# Mutational analysis of a minibinder against mouse tRNA methyltransferase 10 homolog B

The target is the SAM-dependent MTase TRM10-type domain of tRNA methyltransferase 10 homolog B from Mus musculus.

Target sequence: TKEKLLEAKHSGPRLCVDLSMTQHMSKKELSRLAGQIRRLYGSNKKASRPFWICLTGFSTASPLYEECLRMNDGFSAYLLDVTEEDCFSLFPLETLVYLTPDSEHSLEDIDQSTVYVIGGLVDESIQKKVTFQKAREYSVKTARLPIQEYMIKRQNEKNYHSEILAINQVFDILSTYFETRNWPEALKKGVSPGKGYV

Starting binder sequence: SMKKRTKELSKKLLKVLKEQAKKVKGNKELEQQIIGAIDYAEFYIKKPKKPHNFFTYMLEYLAEYFKKRDGPDNPLYKLYLEYEKFIDELNN

The predicted pose of the binder on its target:
């Protein structure tokens, strides 16, 4: 609720959505991303232990901002921080963990001194290339969700899909894990049956 | 200047945060908050700029905790009031 969301300013874990990579996105991609942001915020608002969210690299003059306003009644009143500043200049680099499926390190826990970063993109191929390259360039820690460790691929399934998830699905996993400390339960919240896992 | 004042205040905060950290040993959430605040203070000493709200939120949380624990004369609480006034000036 609103009160729990405001408490997260002080006691909640920190989430950054890196929106610095949207200038070449199509109108369809911007609409999809705006919808994912809405769903991410909605899930956080309902959470018993919400994150405090910062949207970085995010200009109020951008097409994405216009799309968020068009698609999401009340977007301008969302209880989160918005800034044009890039996350790699805004925060101490040692406090960042950039979430990317390409990391060698599985995420083991969520702590409140760390800012967890999700790349705000909908095109999976571009997301992999850009986000991993940015994290490596700045020597920022990375982590992947522990899908392979806790979920089983369906036998006889040829539709093996990558571990790339929409940003709201990634958030649902993080939020559920923070509430339950249970990776199998958390991962089932975000990884849809269509990804070939059970 | 704003950068000079940020750096000077961050140095004071860093010293006091390290001193107060001893009082919260065994409390995992408070230890994590103080570790985070120390990281931000060190960051602003090296690269002074307008502090981000995450730093303010961490300091406010810690300052309120120590005010309740030790009373209004606690050095982190008093220094937070100085920090808060500075941030208010920047947001003018």
């Amino acid at each position: 609720t609103k009160e729990k969301l405001l408490e997260a300013k002080h006691s909640g874990p920190r989430l950054c959505v890196d929106l610095s990579m949207t200038q070449h996105m199509s109108k369809k991609e911007l609409s999809r991303l705006a919808g994912q942001i809405r769903r991410l915020y909605g899930s956080n608002k309902k959470a018993s232990r919400p994150f405090w969210i910062c949207l970085t690299g995010f200009s109020t003059a951008s097409p994405l901002y216009e799309e968020c306003l068009r698609m999401n009644d009340g977007f301008s009143a969302y209880l989160l921080d918005v800034t044009e500043e890039d996350c790699f200049s805004l925060f101490p680099l040692e406090t960042l963990v950039y979430l990317t499926p390409d990391s060698e390190h599985s995420l083991e826990d969520i702590d409140q001194s760390t800012v967890y970063v999700i790349g705000g993109l909908v095109d999976e191929s571009i997301q992999k290339k850009v986000t991993f390259q940015k994290a490596r360039e700045y020597s920022v820690k990375t982590a992947r969700l522990p899908i392979q460790e806790y979920m089983i691929k369906r036998q006889n399934e040829k539709n093996y899909h990558s571990e790339i998830l929409a940003i709201n699905q990634v958030f649902d996993i993080l939020s559920t894990y923070f509430e339950t400390r249970n990776w199998p339960e958390a991962l089932k919240k975000g990884v849809s049956p269509g990804k070939g896992y059970v | 200047s704003m950068k000079k004042r940020t750096k000077e205040l961050s140095k004071k905060l860093l010293k006091v945060l390290k001193e107060q950290a001893k009082k919260v040993k065994g409390n995992k959430e408070l230890e994590q908050q103080i570790i985070g605040a120390i990281d931000y203070a060190e960051f602003y000493i090296k690269k002074p700029k307008k502090p981000h709200n995450f730093f303010t939120y961490m300091l406010e949380y810690l300052a309120e905790y120590f005010k309740k624990r030790d009373g209004p004369d606690n050095p982190l609480y008093k220094l937070y009031l100085e920090y808060e006034k500075f941030i208010d000036e920047l947001n003018n």

All structures and binding effects described here are computational predictions, not experimental measurements.

## 1. Phenylalanine 54 to aspartate

Mutating binder phenylalanine 54 to aspartate is predicted to preserve affinity relative to the parent sequence (the best design so far, here the starting one). Phe54, in helix 3, rests against target Arg14, Trp52, Cys54, Phe91 and Val115. Aspartate keeps only Arg14, now through a salt bridge, and lies near the target's like-charged Asp81. The new ion pair may compensate for the lost packing. The mutation is not kept.

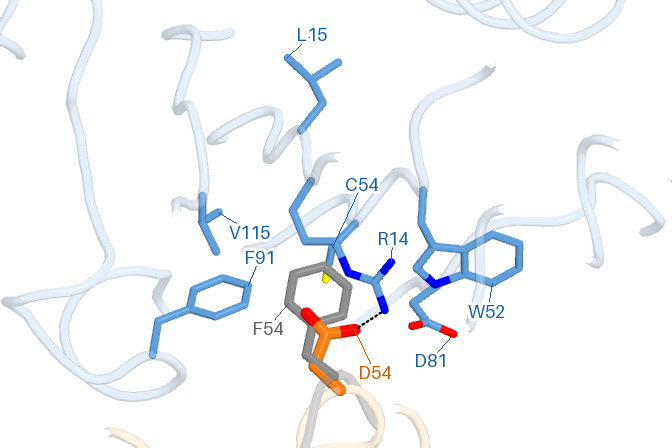
Phenylalanine 54 (gray) to aspartate (orange), with target residues in blue, including Arg14, Trp52, Asp81 and Phe91. The close-ups each come from a single predicted structure, whose polar contacts are dashed; only those that persist from model to model count as bonds in the text.

## 2. Glutamine 32 to leucine, glutamine 33 to tryptophan, lysine 49 to tyrosine

Consider glutamine 32 to leucine, glutamine 33 to tryptophan and lysine 49 to tyrosine together. Predicted affinity falls far below that of the parent sequence. Originally, Gln32 and Gln33 in helix 2 and Lys49 in the following loop hydrogen-bond to the target backbone at Gln112, His10 and Ser89, respectively. The variant cannot be placed reliably on the target, so its contacts are unknown. Loss of these bonds is a plausible cause, but no mutation can be singled out, and all are discarded.

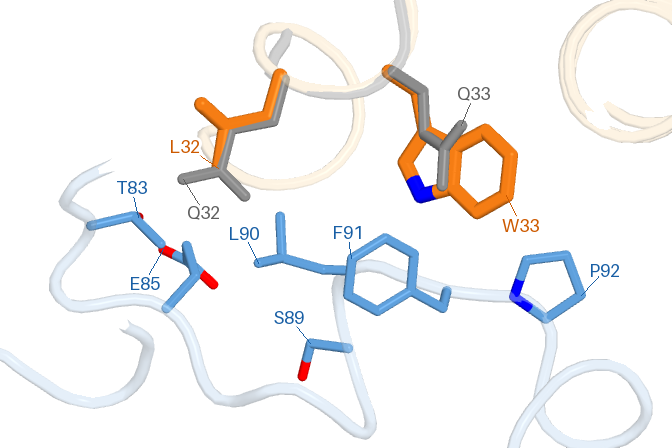
Glutamine 32 to leucine and glutamine 33 to tryptophan, with the old binder superimposed on the new pose and target residues including Glu85, Ser89, Leu90 and Phe91.

## 3. Aspartate 39 to leucine

Against the parent sequence, aspartate 39 to leucine gives far better predicted binding. Asp39, in helix 2, touches target Thr95 but holds a negative charge near target Glu94. Leucine packs against both residues. The gain probably comes from replacing charge repulsion with nonpolar contact. Leu39 is carried forward.

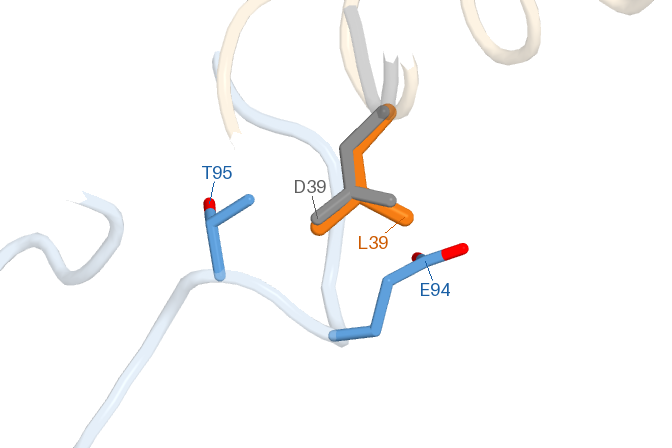
Aspartate 39 to leucine, beside target Glu94 and Thr95.

## 4. Glutamine 32 to glutamate

Glutamine 32 to glutamate is expected to leave affinity about where the parent sequence has it. Both residues contact target Asp111 and Gln112 and hydrogen-bond to the latter's backbone. Glutamate brings a like charge near Asp111, and binder Lys49 loses a salt bridge with target Glu85, but the conserved shape and hydrogen bond appear sufficient. Gln32 stays.

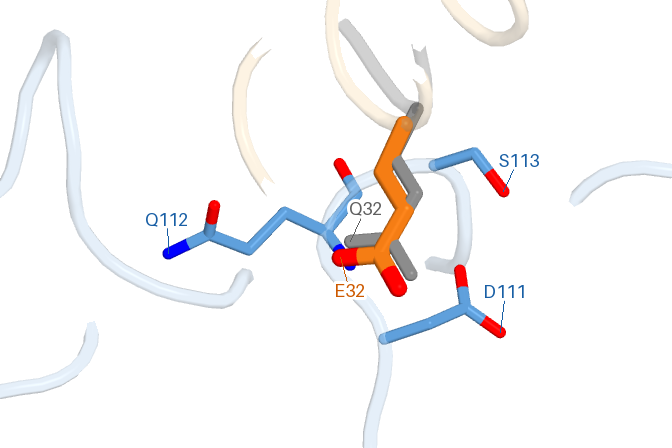
Glutamine 32 to glutamate, with target Asp111, Gln112 and Ser113.

## 5. Phenylalanine 54 to tryptophan

Consider phenylalanine 54 to tryptophan. Relative to the parent sequence, modelled affinity is greatly raised. Tryptophan retains the packing against target Arg14, Trp52, Cys54, Phe91 and Val115 and adds a hydrogen bond to target Asp81. Its larger ring system, which carries an NH donor, seems well suited to this nonpolar patch with an acidic neighbour. Elsewhere, binder Glu29 gains a hydrogen bond to target Gln112, and binder Gln33 shifts its bond from the backbone of target His10 to that of Ser11. Trp54 joins Leu39 in the parent sequence.

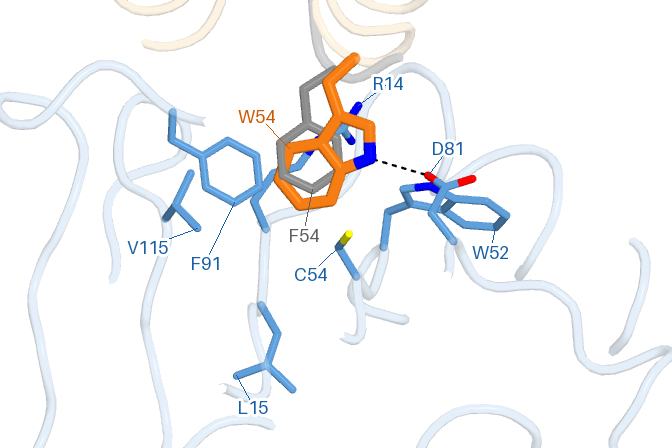
Phenylalanine 54 to tryptophan, among target residues including Arg14, Trp52, Cys54, Asp81 and Phe91.

## 6. Histidine 52 to isoleucine, tryptophan 54 to aspartate, tyrosine 61 to serine

The combination of histidine 52 to isoleucine, tryptophan 54 to aspartate and tyrosine 61 to serine is computed to bind worse than the parent sequence. In the binder loop, Ile52 keeps contact with target Leu90 and adds Phe91. In helix 3, Ser61 still touches target His10 but no longer Ser11. Asp54 trades all of tryptophan's packing and its hydrogen bond for a salt bridge with target Arg14 and a like charge near Asp81. That trade is a likely cost, although its effect is not isolated. None of the mutations is kept.

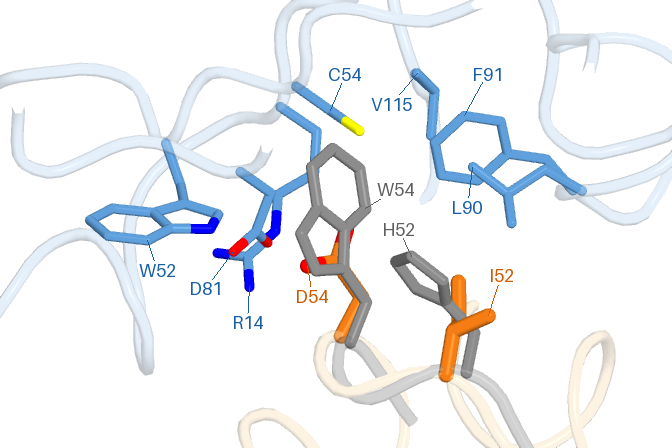
Tryptophan 54 to aspartate and histidine 52 to isoleucine, with target residues including Arg14, Asp81, Leu90 and Phe91.

## 7. Glutamate 29 to tyrosine

Glutamate 29 to tyrosine is predicted to reduce affinity compared with the parent sequence. Glu29, in helix 2, forms a salt bridge with target Arg49 and a hydrogen bond with target Gln112. Tyrosine instead lies against target Ser11 and Gln112 and bonds to the Ser11 backbone, while binder Gln33 loses its own bond there. Binder Lys28 and Ile35 also lose their contacts with target Asp109 and Ser113, respectively. The ring's new contacts apparently fail to repay these losses, and Glu29 stays.

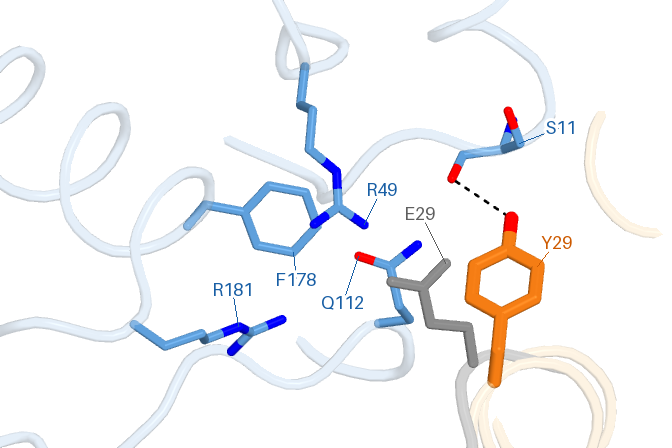
Glutamate 29 to tyrosine, with target residues including Ser11, Arg49 and Gln112.

## 8. Lysine 46 to arginine, histidine 52 to glutamine, tryptophan 54 to leucine

Consider lysine 46 to arginine, histidine 52 to glutamine and tryptophan 54 to leucine. Relative to the parent sequence, predicted affinity is lowered. Lys46, in helix 2, only grazes target Glu94, whereas arginine forms a salt bridge with it. Gln52 adds a hydrogen bond to the backbone of target Leu90 and a contact with target Phe91. Leu54, however, reaches only target Arg14 and Phe91, and the bond to Asp81 is gone. The loss at position 54 probably outweighs the new polar contacts, though the effects cannot be separated. The variant is set aside.

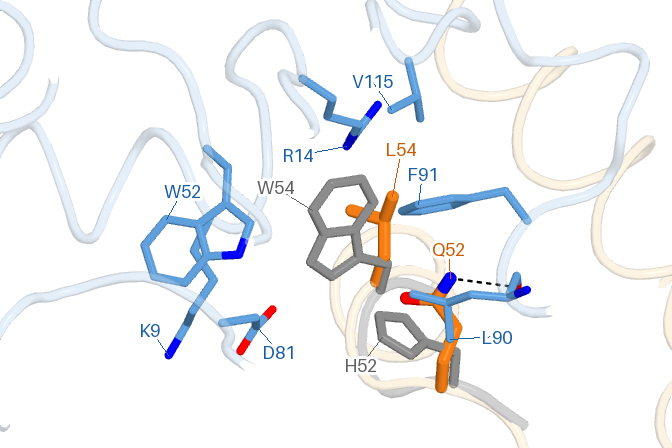
Tryptophan 54 to leucine and histidine 52 to glutamine, with target residues including Arg14, Trp52, Asp81, Leu90 and Phe91.

## 9. Tryptophan 54 to valine

Against the parent sequence, tryptophan 54 to valine gives far worse predicted binding. Of the target residues that tryptophan engages, valine touches only Arg14. It seems too short to span the patch and, unlike aspartate, offers no salt bridge in return. New contacts elsewhere, such as binder Met58 with target Arg14, do not make up the difference. Trp54 is retained.

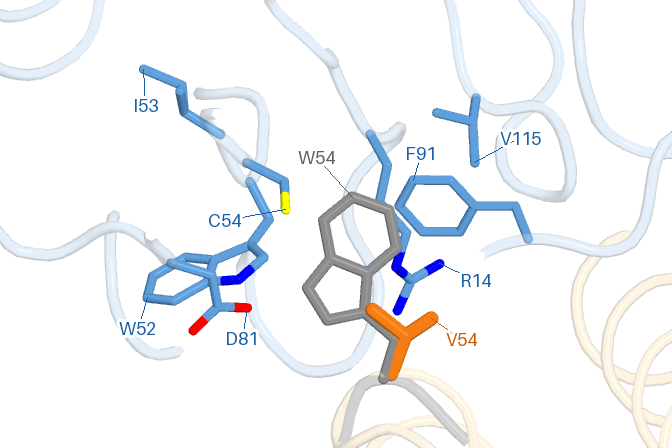
Tryptophan 54 to valine, with target residues including Arg14, Trp52, Asp81, Phe91 and Val115.

## 10. Phenylalanine 43 to valine, asparagine 53 to tyrosine, tyrosine 61 to glutamine

Together, phenylalanine 43 to valine, asparagine 53 to tyrosine and tyrosine 61 to glutamine are predicted to reduce affinity sharply. In the parent sequence, Phe43 in helix 2 sits against target Phe91 and Pro92, Asn53 makes only marginal contact with target Asp81, and Tyr61 covers target His10 and Ser11. No dependable binding geometry emerges for the variant. Removing two aromatic contacts may be responsible, as may the added bulk at position 53. All three mutations are dropped.

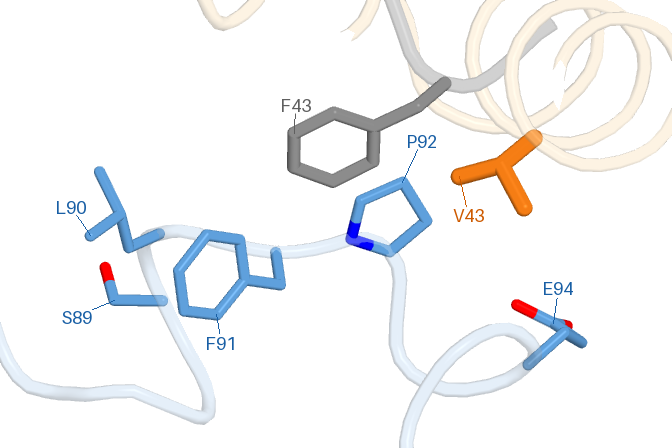
Phenylalanine 43 to valine, with target residues including Leu90, Phe91 and Pro92.

## 11. Glutamine 32 to glutamate, with Trp54 present

Consider glutamine 32 to glutamate again, now in a parent sequence containing Trp54. Computed affinity is essentially neither raised nor lowered. As before, glutamate maintains the contacts with target Asp111 and Gln112, including the backbone hydrogen bond, which again suggests that the nearby like charge costs little. Gln32 remains.

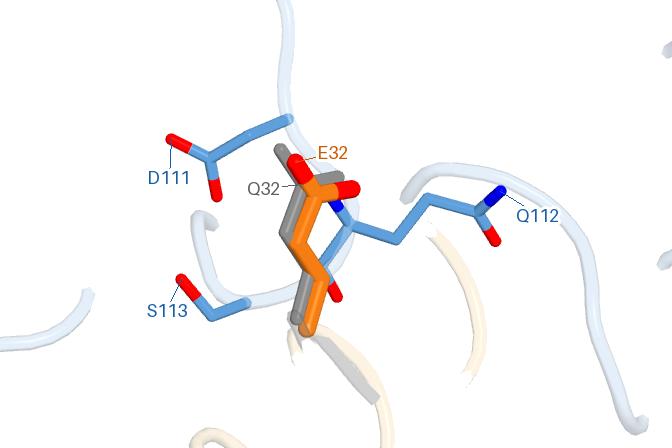
Glutamine 32 to glutamate, beside target Asp111, Gln112 and Ser113.

## 12. Lysine 22 to glutamate, tyrosine 40 to phenylalanine, methionine 58 to arginine

The variant combining lysine 22 to glutamate, tyrosine 40 to phenylalanine and methionine 58 to arginine is modelled to bind slightly better than the parent sequence. Position 22, in helix 1, has no persistent target contact with either side chain. Phe40, in helix 2, keeps tyrosine's contact with target Pro92 and adds Phe91. In helix 3, Met58 has no consistent partner, whereas arginine hydrogen-bonds to target Gln112 and the backbone of target His10 and Gly12, despite approaching the target's positive Arg14. These bonds or the added packing could explain the small gain. All three mutations are carried forward.

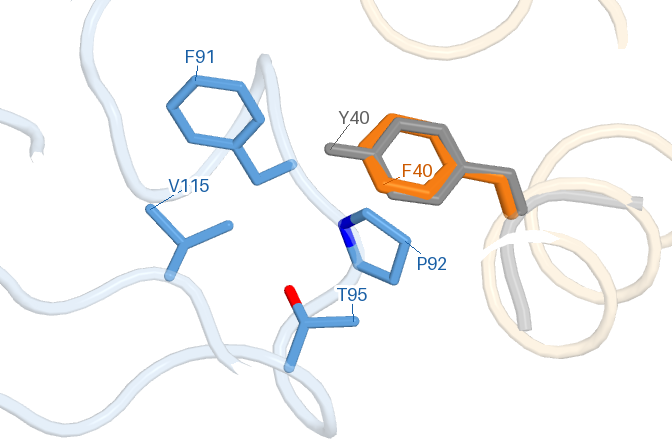
Tyrosine 40 to phenylalanine, with target Phe91, Pro92, Thr95 and Val115.

## 13. Glutamine 32 to histidine

Glutamine 32 to histidine is expected to weaken binding compared with the parent sequence. Histidine still touches target Asp111 and Gln112 but lacks the backbone hydrogen bond. The salt bridges from binder Lys28 to target Asp109 and from binder Glu29 to target Arg49 also disappear. Since glutamate keeps the hydrogen bond and is tolerated, shape and bonding geometry seem to matter more here than charge. Gln32 is kept.

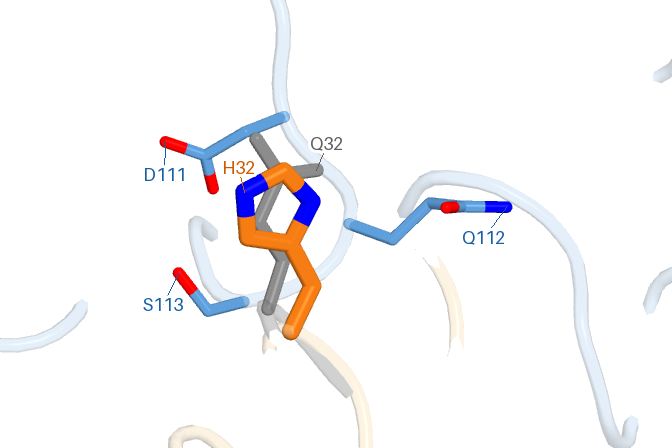
Glutamine 32 to histidine, with target Asp111, Gln112 and Ser113.

## 14. Arginine 58 to glutamate

Consider arginine 58 to glutamate. Relative to the parent sequence, predicted affinity is lowered. Although a negative charge might seem a better match for target Arg14, glutamate scarcely reaches it or target Gln112. Arginine's hydrogen bonds to target His10, Gly12 and Gln112 are lost, suggesting that length and hydrogen-bond donors count for more than the neighbouring charge. Arg58 stays.

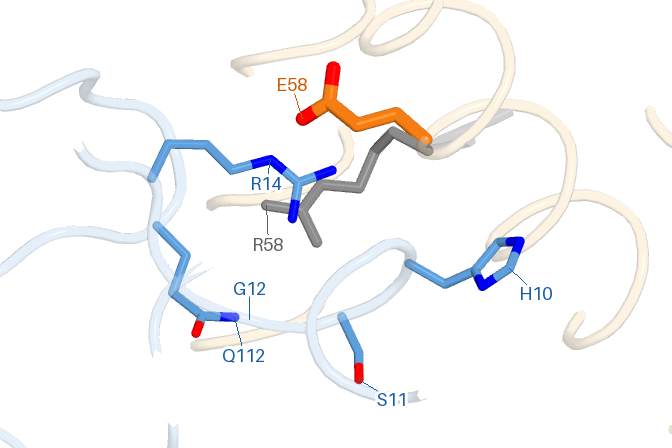
Arginine 58 to glutamate, with target His10, Ser11, Gly12, Arg14 and Gln112.

## Final design and target preferences

The best design is variant 12, which is predicted to bind far better than the start and has a confidently modelled interface. Its new residues are Glu22, Leu39, Phe40, Trp54 and Arg58.

Final binder sequence: SMKKRTKELSKKLLKVLKEQAEKVKGNKELEQQIIGAILFAEFYIKKPKKPHNWFTYRLEYLAEYFKKRDGPDNPLYKLYLEYEKFIDELNN

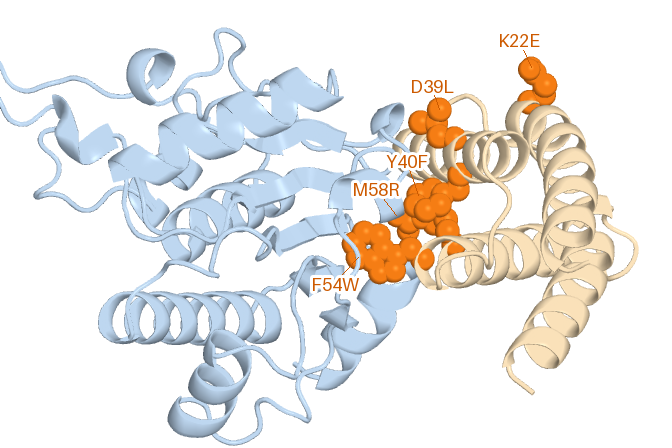
The final complex, with the target in pale blue, the binder in pale orange and side chains that differ from the start as orange spheres.

The predictions most clearly favor two binder features. One is tryptophan at position 54, spanning the target strands around Arg14, Trp52, Cys54 and Val115, touching Phe91 and bonding to Asp81. The other is a nonpolar residue, leucine, at position 39, beside target Glu94 and Thr95. Aromatic side chains extend this surface, although none is tested alone: binder Phe40 and Phe43 meet target Phe91 and Pro92, and binder Tyr57 and Tyr61 meet target His10.

For polar contacts, the predictions favor glutamate at binder position 29 to pair with target Arg49, glutamine or glutamate at 32 to bond with the backbone of target Gln112, and a long donor such as arginine at 58. They argue against smaller replacements for Trp54, aspartate at 39, glutamate at 58, and rings at 29 or 32 that disturb the surrounding hydrogen bonds and salt bridges.